# Reading a minibinder's interface with a universal stress protein

The target was a universal stress protein from Haloferacales: MYDSILVPTDGSEGTAVALEHALDIAKTRDATVHALSVVDRRIRMAAGVEQREAVANSLHDRAIEAVEAVADAARDADVQATTAVRKGVPYRCILDYADEHDVDLVVMGTHGRTGRDKLASLGSVTERVVQNTNRPVLVVSI

The starting design was a minibinder of 78 residues: MKYKIDFYLPFYPDKKKDEKEEEHFIRVFAPNLSKEEAKELSEIFIEILEKEAKKRKKNKKKAKELIKEFKKFLKELQ

A model of the two together, with the target as the first chain:
Amino acid sequence: MYDSILVPTDGSEGTAVALEHALDIAKTRDATVHALSVVDRRIRMAAGVEQREAVANSLHDRAIEAVEAVADAARDADVQATTAVRKGVPYRCILDYADEHDVDLVVMGTHGRTGRDKLASLGSVTERVVQNTNRPVLVVSI
Amino acid sequence: MKYKIDFYLPFYPDKKKDEKEEEHFIRVFAPNLSKEEAKELSEIFIEILEKEAKKRKKNKKKAKELIKEFKKFLKELQ
């Protein structure tokens, strides 16, 4: 029944506890973990015009590193994983991915991308996912 | 015919020497569940709650109470 678990990740330490739980669930249920990182279009729009491409490339590289780290952790835990990077508005991409892959459970953390603070933008993503989803969501904060 | 699991369980840090406290919590929102979905999610959440309760001095009682509620709920689903 619960054999696909979506873990949105930005590579921050704040998602580590969420990932731990996702891997434990996946191992017990023989489920696949979907690691998804979203390159936030709004951050690119906030950058100055002359720096916009450099910011976009840096964000893309970080997104790849984030999903690869989850795949590495899944491999170490003997859990099957797949990875994806999307560009857009984070909560929308998360919801669209979950619908596209018929995800059974979304496991999220709430702390920021730097792992230092619970910035409003990360908490806003989690709140918007919860408010707009018909799928089960587990939120774990540190 | 449809079930919902919706809860928020805060964990407060032990107050040893740490003055800057961030909220620790588990939040679950799972609407529109079938009977079997509700059973399996309840079992998953009991496991999570037991694991997190072992890590903390505070909120063990609240976590144990919530675990009891899930176990009662599982009984009613049978």
């Amino acid at each position: 029944m619960y054999d696909s678990i979506l873990v949105p990740t930005d590579g921050s330490e704040g998602t580590a506890v969420a990932l731990e739980h996702a891997l434990d669930i996946a191992k017990t249920r023989d489920a696949t973990v979907h690691a998804l990182s979203v390159v936030d279009r709004r951050i690119r729009m906030a950058a100055g015009v002359e720096q916009r491409e450099a910011v976009a490339n840096s964000l893309h590289d970080r997104a790849i590193e984030a999903v690869e780290a989850v795949a590495d952790a899944a491999r170490d835990a003997d859990v099957q994983a797949t990875t994806a990077v999307r560009k857009g508005v984070p909560y929308r991409c998360i919801l669209d991915y979950a619908d596209e892959h018929d995800v059974d459970l979304v496991v999220m953390g709430t702390h920021g991308r730097t792992g230092r603070d619970k910035l409003a933008s990360l908490g806003s993503v989690t709140e918007r996912v919860v408010q707009n989803t018909n799928r089960p969501v587990l939120v774990v904060s540190i | 015919m449809k079930y919902k699991i919706d809860f928020y369980l805060p964990f407060y840090p032990d107050k040893k020497k740490d003055e800057k406290e961030e909220e620790h919590f588990i939040r679950v929102f799972a609407p529109n569940l079938s009977k079997e979905e509700a059973k399996e999610l309840s079992e998953i959440f009991i496991e999570i709650l037991e694991k997190e309760a072992k890590k903390r001095k505070k909120n063990k009682k609240k976590a144990k109470e919530l675990i009891k509620e899930f176990k009662k709920f599982l009984k009613e689903l049978q």

The site had two main parts. Along the edge of a target sheet, binder strand 2 paired its backbone with V137, V139 and S141. Next to that, binder helix 1 lay across the target's N-terminal M1 and Y2 and a helix bearing H21, D24, I25 and R29.

Every structure and binding effect described here was computed, and none was measured. Each candidate was made from the best design so far, which we'll call the incumbent, and was compared with it.

## The helix, the strand and the loop between them

The first candidate carried E40Q, in binder helix 1. The glutamate had rested against target M1 and Y2 and formed a salt bridge with target R29. Once E40Q was in the sequence, predicted affinity was lower, so the starting design stayed. Glutamine kept only the M1 contact. It has nearly the same shape but no charge, which suggests that the attraction to the arginine mattered.

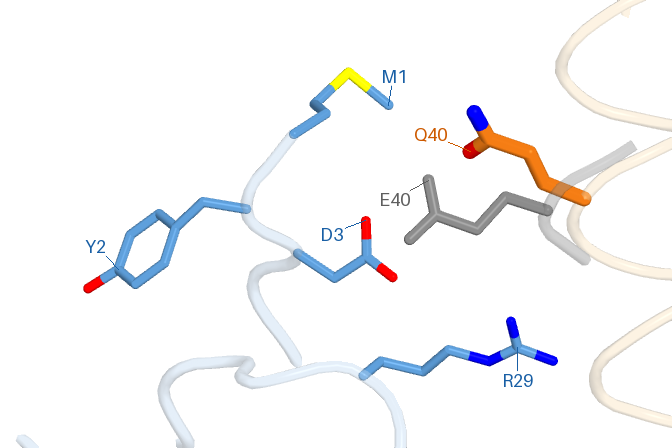
E40Q is shown with target M1, Y2, D3 and R29, with the old side chain gray, the new one orange and target residues blue. Throughout, dashed lines are the polar contacts of just the one model drawn; a bond that most other predictions lack is treated as absent in the text.

Next came F29K, in strand 2, where the phenylalanine lay against target V130 and paired its backbone with V137. Predicted binding with F29K improved greatly, and this candidate became the incumbent. Lysine kept both interactions, touched target T133, and hydrogen-bonded to the backbone of V130 and Q131. Its long stem probably stood in for the ring, while its amine reached carbonyl oxygens that phenylalanine could not satisfy.

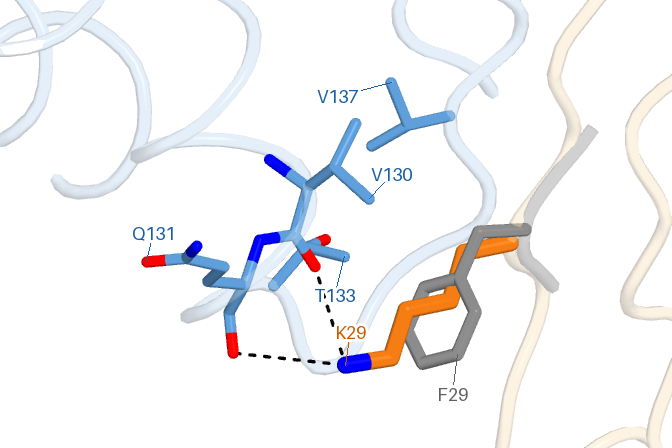
F29K is shown with target V130, Q131, T133 and V137.

L33F altered the loop after the strand, where leucine only grazed target Y2 and P136. Following L33F, the modelled complex was far less stable. The binder could not be placed reliably, so there were no new contacts to read. The ring may have been too bulky for this turn.

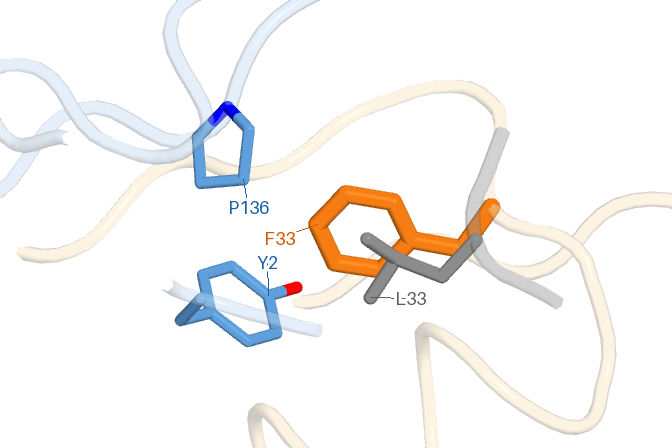
L33F is shown with target Y2 and P136.

E37A trimmed a helix 1 residue that made a backbone hydrogen bond to target Y2. With E37A in the sequence, computed affinity was about the same, and the change was not kept. Alanine hardly reached Y2, while binder E40 gained a hydrogen bond to that residue's backbone and lost its salt bridge with target R29. The glutamate side chain at 37 seemed dispensable.

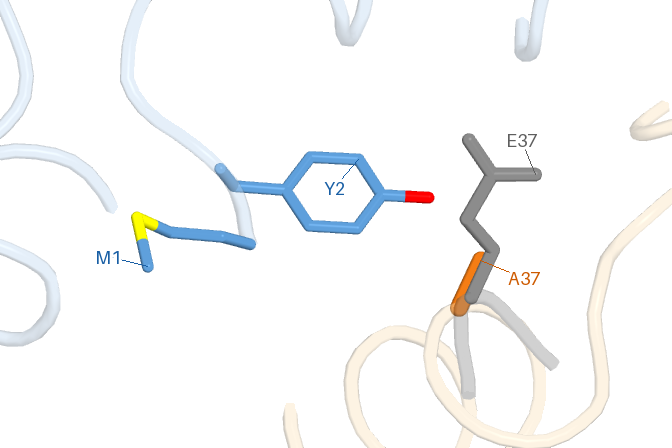
E37A is shown beside target M1 and Y2.

## In and around the strand pairing

K62R lay in binder helix 2, where the lysine had no lasting contact with the target. Predicted binding with K62R improved, so the incumbent now carried F29K+K62R. Arginine made no lasting contact either, and binder E37 lost its backbone hydrogen bond to target Y2. The contacts did not explain this gain.

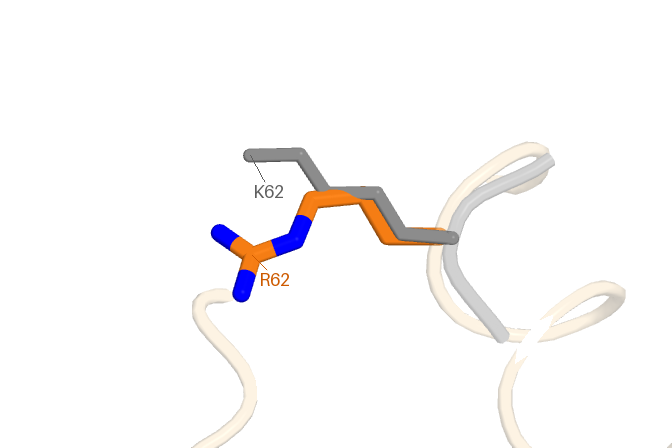
K62R is shown with no target residue near enough to draw.

R27Y took us to the middle of strand 2, where arginine both paired with and leaned on target V139. Following this change, the complex was predicted to be much less stable. Tyrosine held on to V139 and added target L119, L122 and V130, but other binder residues lost contacts with target I142, T133 and H21. Accommodating the ring may have disturbed the fit elsewhere.

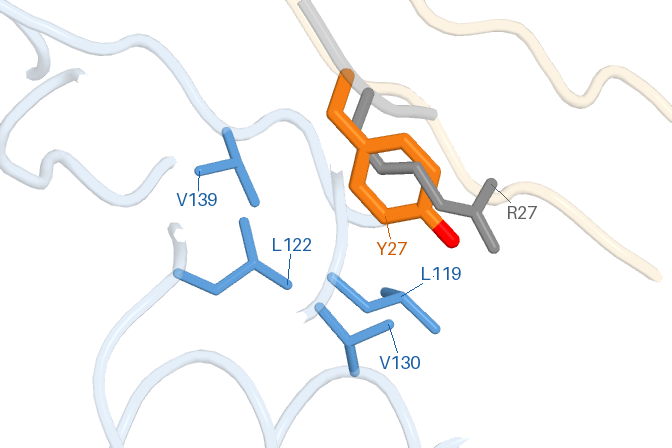
R27Y is shown among target L119, L122, V130 and V139.

E37R reversed the charge of the helix 1 glutamate, which by now only brushed target Y2. Once E37R was in place, predicted affinity was lower. Arginine lay against Y2, made a backbone hydrogen bond to it, and formed a salt bridge with target D104. However, binder E40 ceded its bridge with target R29 to E43, and binder K29 slipped off target T133. The new interactions apparently did not pay for that rearrangement.

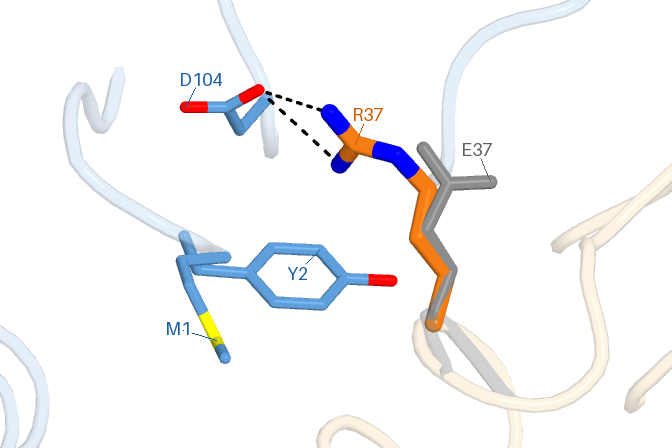
E37R is shown with target M1, Y2 and D104.

In the loop leading into strand 2, H24Q replaced a histidine that sat against target I142. Modelled binding with H24Q held roughly level, and the incumbent stayed. Glutamine made the same contact, while binder F11 and R56 reached I142 and binder I26 left it. The histidine ring did not appear essential.

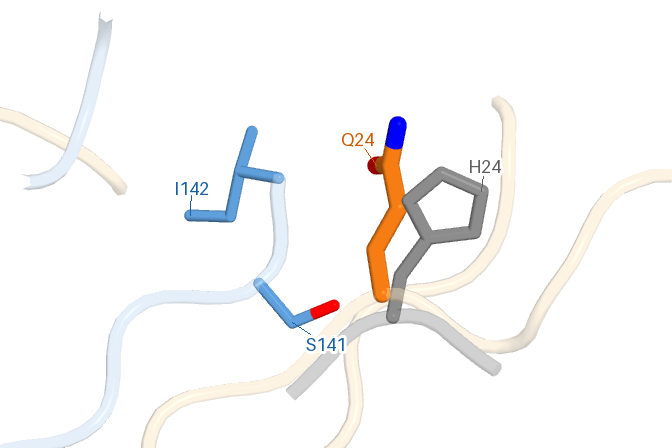
H24Q is shown beside target S141 and I142.

V28I added a carbon to a strand 2 side chain that touched target L138. Following V28I, the computed complex was less stable. Isoleucine still met L138, but its binder neighbours R27 and K29 lost their packing against target V139 and T133, respectively. Even this little extra bulk may have nudged the strand out of its seat.

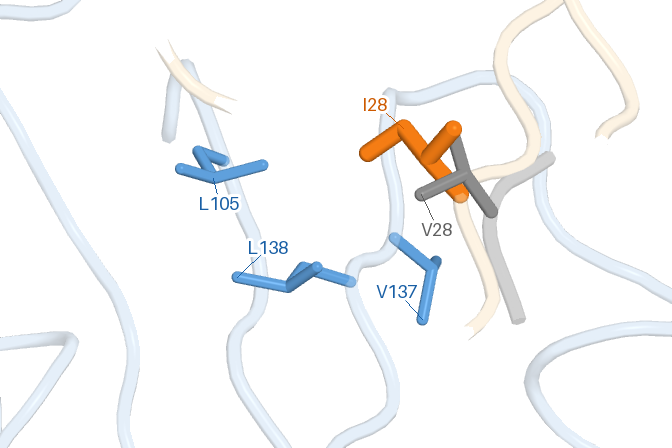
V28I is shown with target L105, V137 and L138.

## The binder's helices and the target's helical face

F73M exchanged a ring for a flexible chain in helix 2, at a position with no persistent target contact. With F73M in the sequence, expected affinity was lower. Methionine also stayed clear of the target, and binder E37 regained its backbone bond to target Y2. Neither observation explained the loss, though the ring might have supported the binder's own fold.

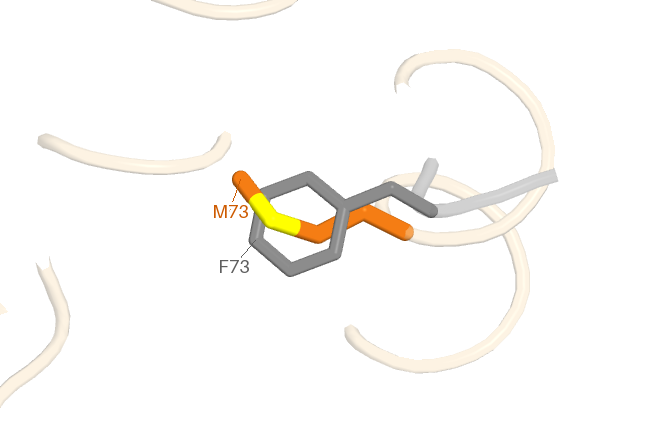
F73M is shown with no target residue in drawing range.

E52M changed a helix 1 glutamate that hydrogen-bonded to target H21 and nestled against both H21 and I142. Predicted binding with E52M worsened sharply. Methionine found no steady partner, and strand 2 lost packing against target V139 and I142. The carboxylate may have been anchoring this end of the interface.

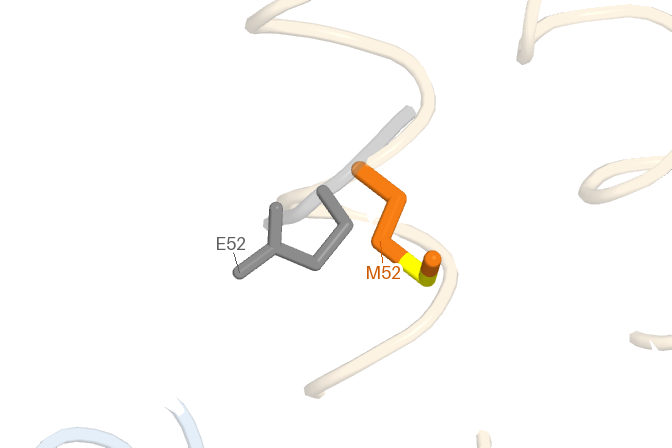
E52M is shown with the old binder laid onto the new pose and no target residue close enough to draw.

E52H put a polar ring in place of that same glutamate, between target H21 and I142. Following E52H, the modelled complex was far less stable. Histidine touched I142 but not H21, and binder I48 lost H21 as well. Being able to hydrogen-bond was evidently insufficient without glutamate's reach or charge.

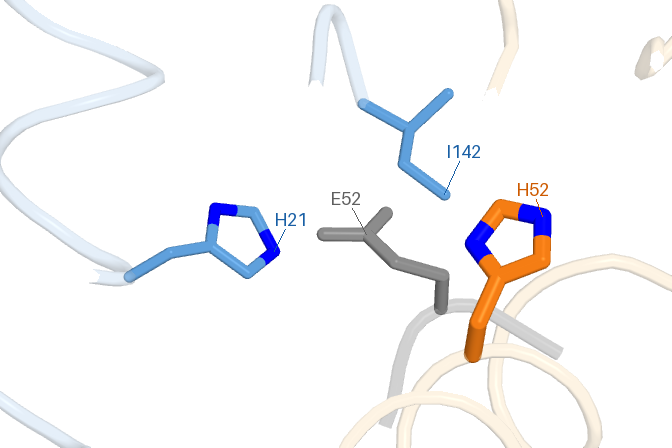
E52H is shown with target H21 and I142.

In the middle of helix 1, I44L replaced an isoleucine that pressed against target I25 and R29. Once I44L was present, predicted affinity was much lower. Leucine retained only I25, and strand 2 lost contacts with target I142, L138 and T133. The two side chains are equal in size and similarly greasy, so the position of the branch probably mattered.

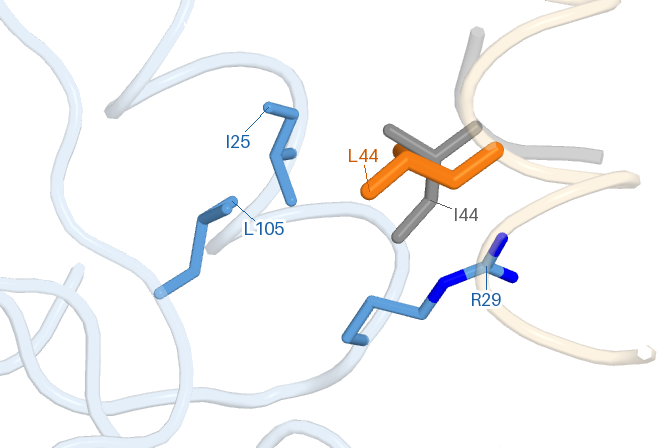
I44L is shown with target I25, R29 and L105.

I44T kept isoleucine's early branch but offered target I25 and R29 a smaller, polar side chain. Computed binding with I44T worsened greatly, and no trustworthy arrangement of the complex emerged. Together with the leucine result, this suggested that the position needed both the shape and the hydrophobic bulk of isoleucine.

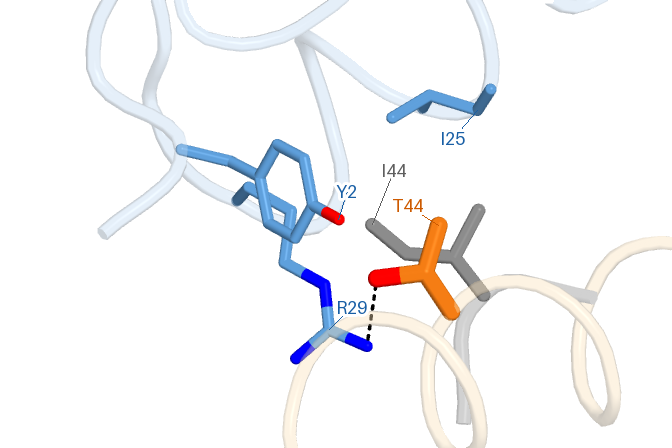
I44T is shown with target Y2, I25 and R29.

## Along the sheet edge and its flanks

I26T made the same substitution in strand 2, where isoleucine touched target I142. Following I26T, the predicted complex was much less stable. Threonine merely skimmed target V17, H21, V140 and S141, and the binder shifted: its R27 now paired with target S141, and its K29 with V139. The strand had slipped by two residues, so the hydrophobic side chain probably helped to set its register.

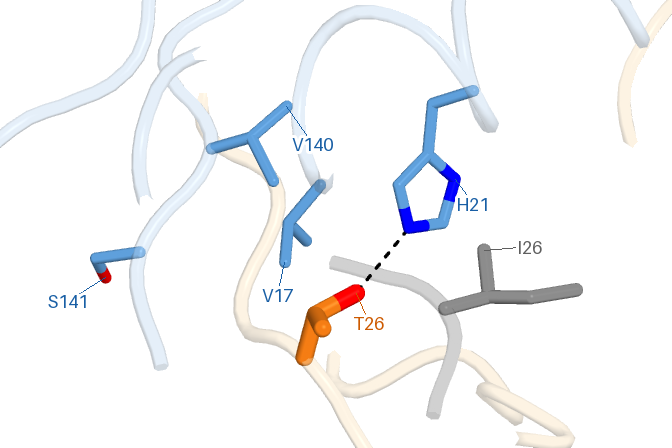
I26T is shown with target V17, H21, V140 and S141, the old binder laid onto the new pose.

L41Y enlarged a helix 1 residue tucked against target Y2 and P136. Once L41Y was in the sequence, modelled affinity was far lower. Tyrosine kept both contacts and hydrogen-bonded to the backbone of target D104, yet binder I26 and E52 came away from target I142. The ring may have acted as a wedge, altering the fit at the far end of the site.

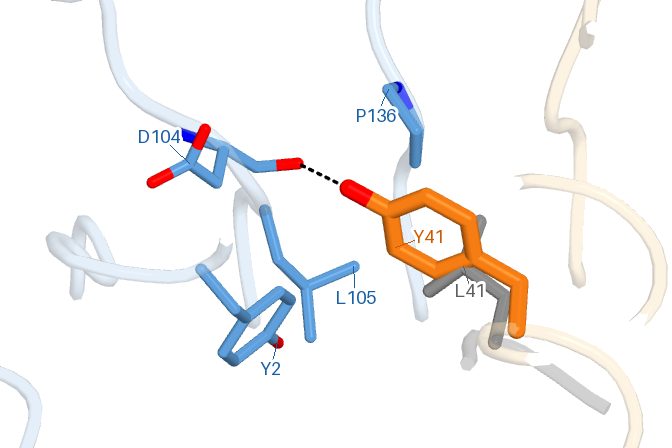
L41Y is shown among target Y2, D104, L105 and P136.

At the end of strand 2, A30K replaced an alanine that sat on target P136. Binding with A30K was predicted to worsen greatly. There was no dependable placement to inspect, but a long, charged side chain would plausibly fit poorly where a methyl group had met the proline ring.

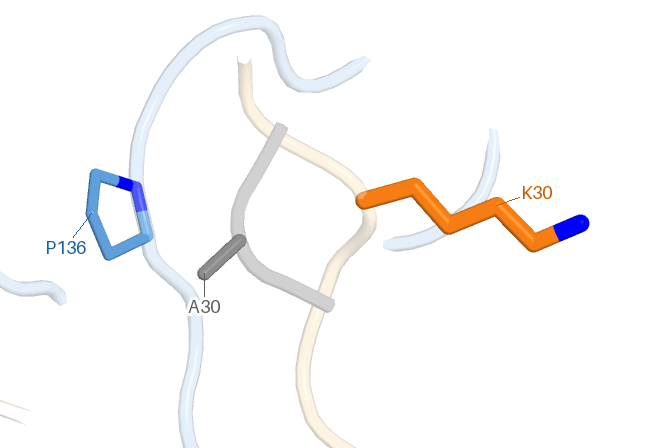
A30K is shown with target P136, the variant laid onto the earlier design's pose.

K15Y changed a binder loop residue that had no regular contact with the target. Following K15Y, the computed complex was less stable. Tyrosine found no steady partner either, and binder I26 lost touch with target I142. The contacts gave no clear reason why this loop should matter.

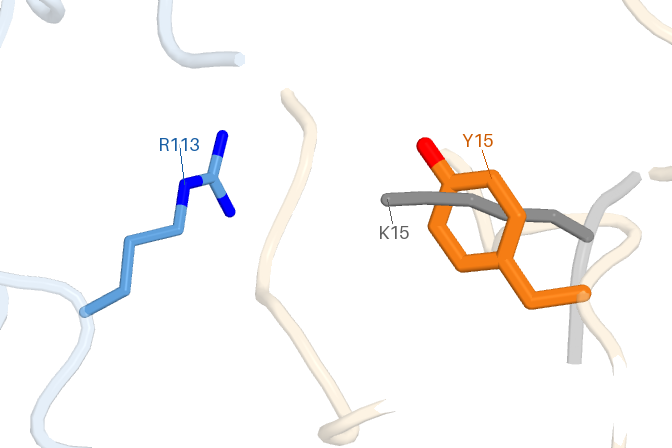
K15Y is shown with target R113.

E52R reversed the charge of the helix 1 glutamate that met target H21 and I142. With E52R in the sequence, predicted affinity was far lower. Arginine hydrogen-bonded to H21 and formed a salt bridge with target D24, but it left I142, and strand 2 lost packing on target V139 and I142. Like methionine and histidine, it seemed unable to engage H21 and I142 together.

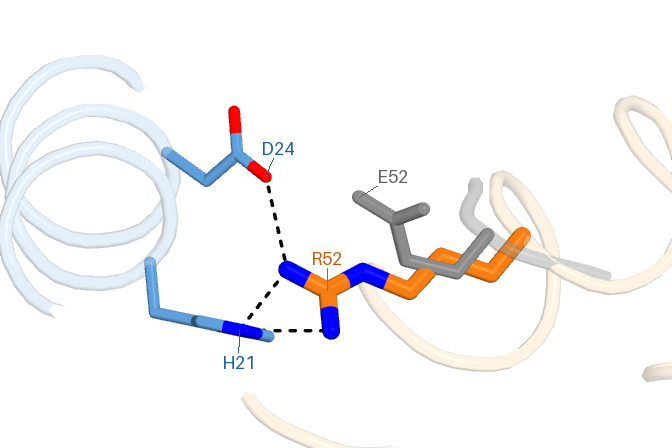
E52R is shown with target H21 and D24, the old binder laid onto the new pose.

## The whole interface

The best design overall carried F29K+K62R and was predicted to bind far better than the start, with a confidently modelled interface. Its sequence was: MKYKIDFYLPFYPDKKKDEKEEEHFIRVKAPNLSKEEAKELSEIFIEILEKEAKKRKKNKKRAKELIKEFKKFLKELQ

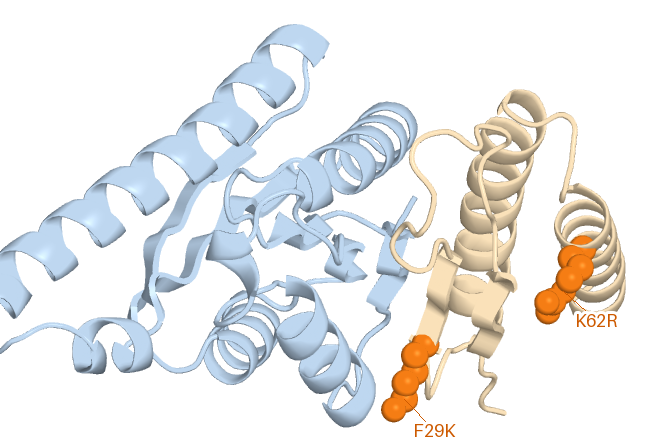
The final complex is shown with the target pale blue, the binder pale orange and the side chains that differ from the start as orange spheres.

So what did this target want? The predictions favored a binder strand whose positions 25, 27 and 29 paired with target S141, V139 and V137. Along that strand they preferred hydrophobic isoleucine at 26, arginine over tyrosine at 27, compact valine at 28 and small alanine at 30. The largest gain came from lysine at 29, which could both rest on target V130 and hydrogen-bond to its backbone.

On binder helix 1, they favored glutamate at 40 facing target R29, leucine at 41 against target Y2 and P136, isoleucine at 44 against target I25 and R29, and glutamate at 52 spanning target H21 and I142. Binder position 24 tolerated glutamine, and 37 tolerated alanine, though not arginine. Away from the interface, binder R62, F73 and K15 were preferred for reasons the contacts did not reveal.

What the predictions discouraged was extra bulk at closely packed positions, threonine in place of the interface isoleucines at 26 and 44, and removal of the acids at 40 and 52. A new local contact was generally a poor trade when the binder gave up its fit elsewhere to make it.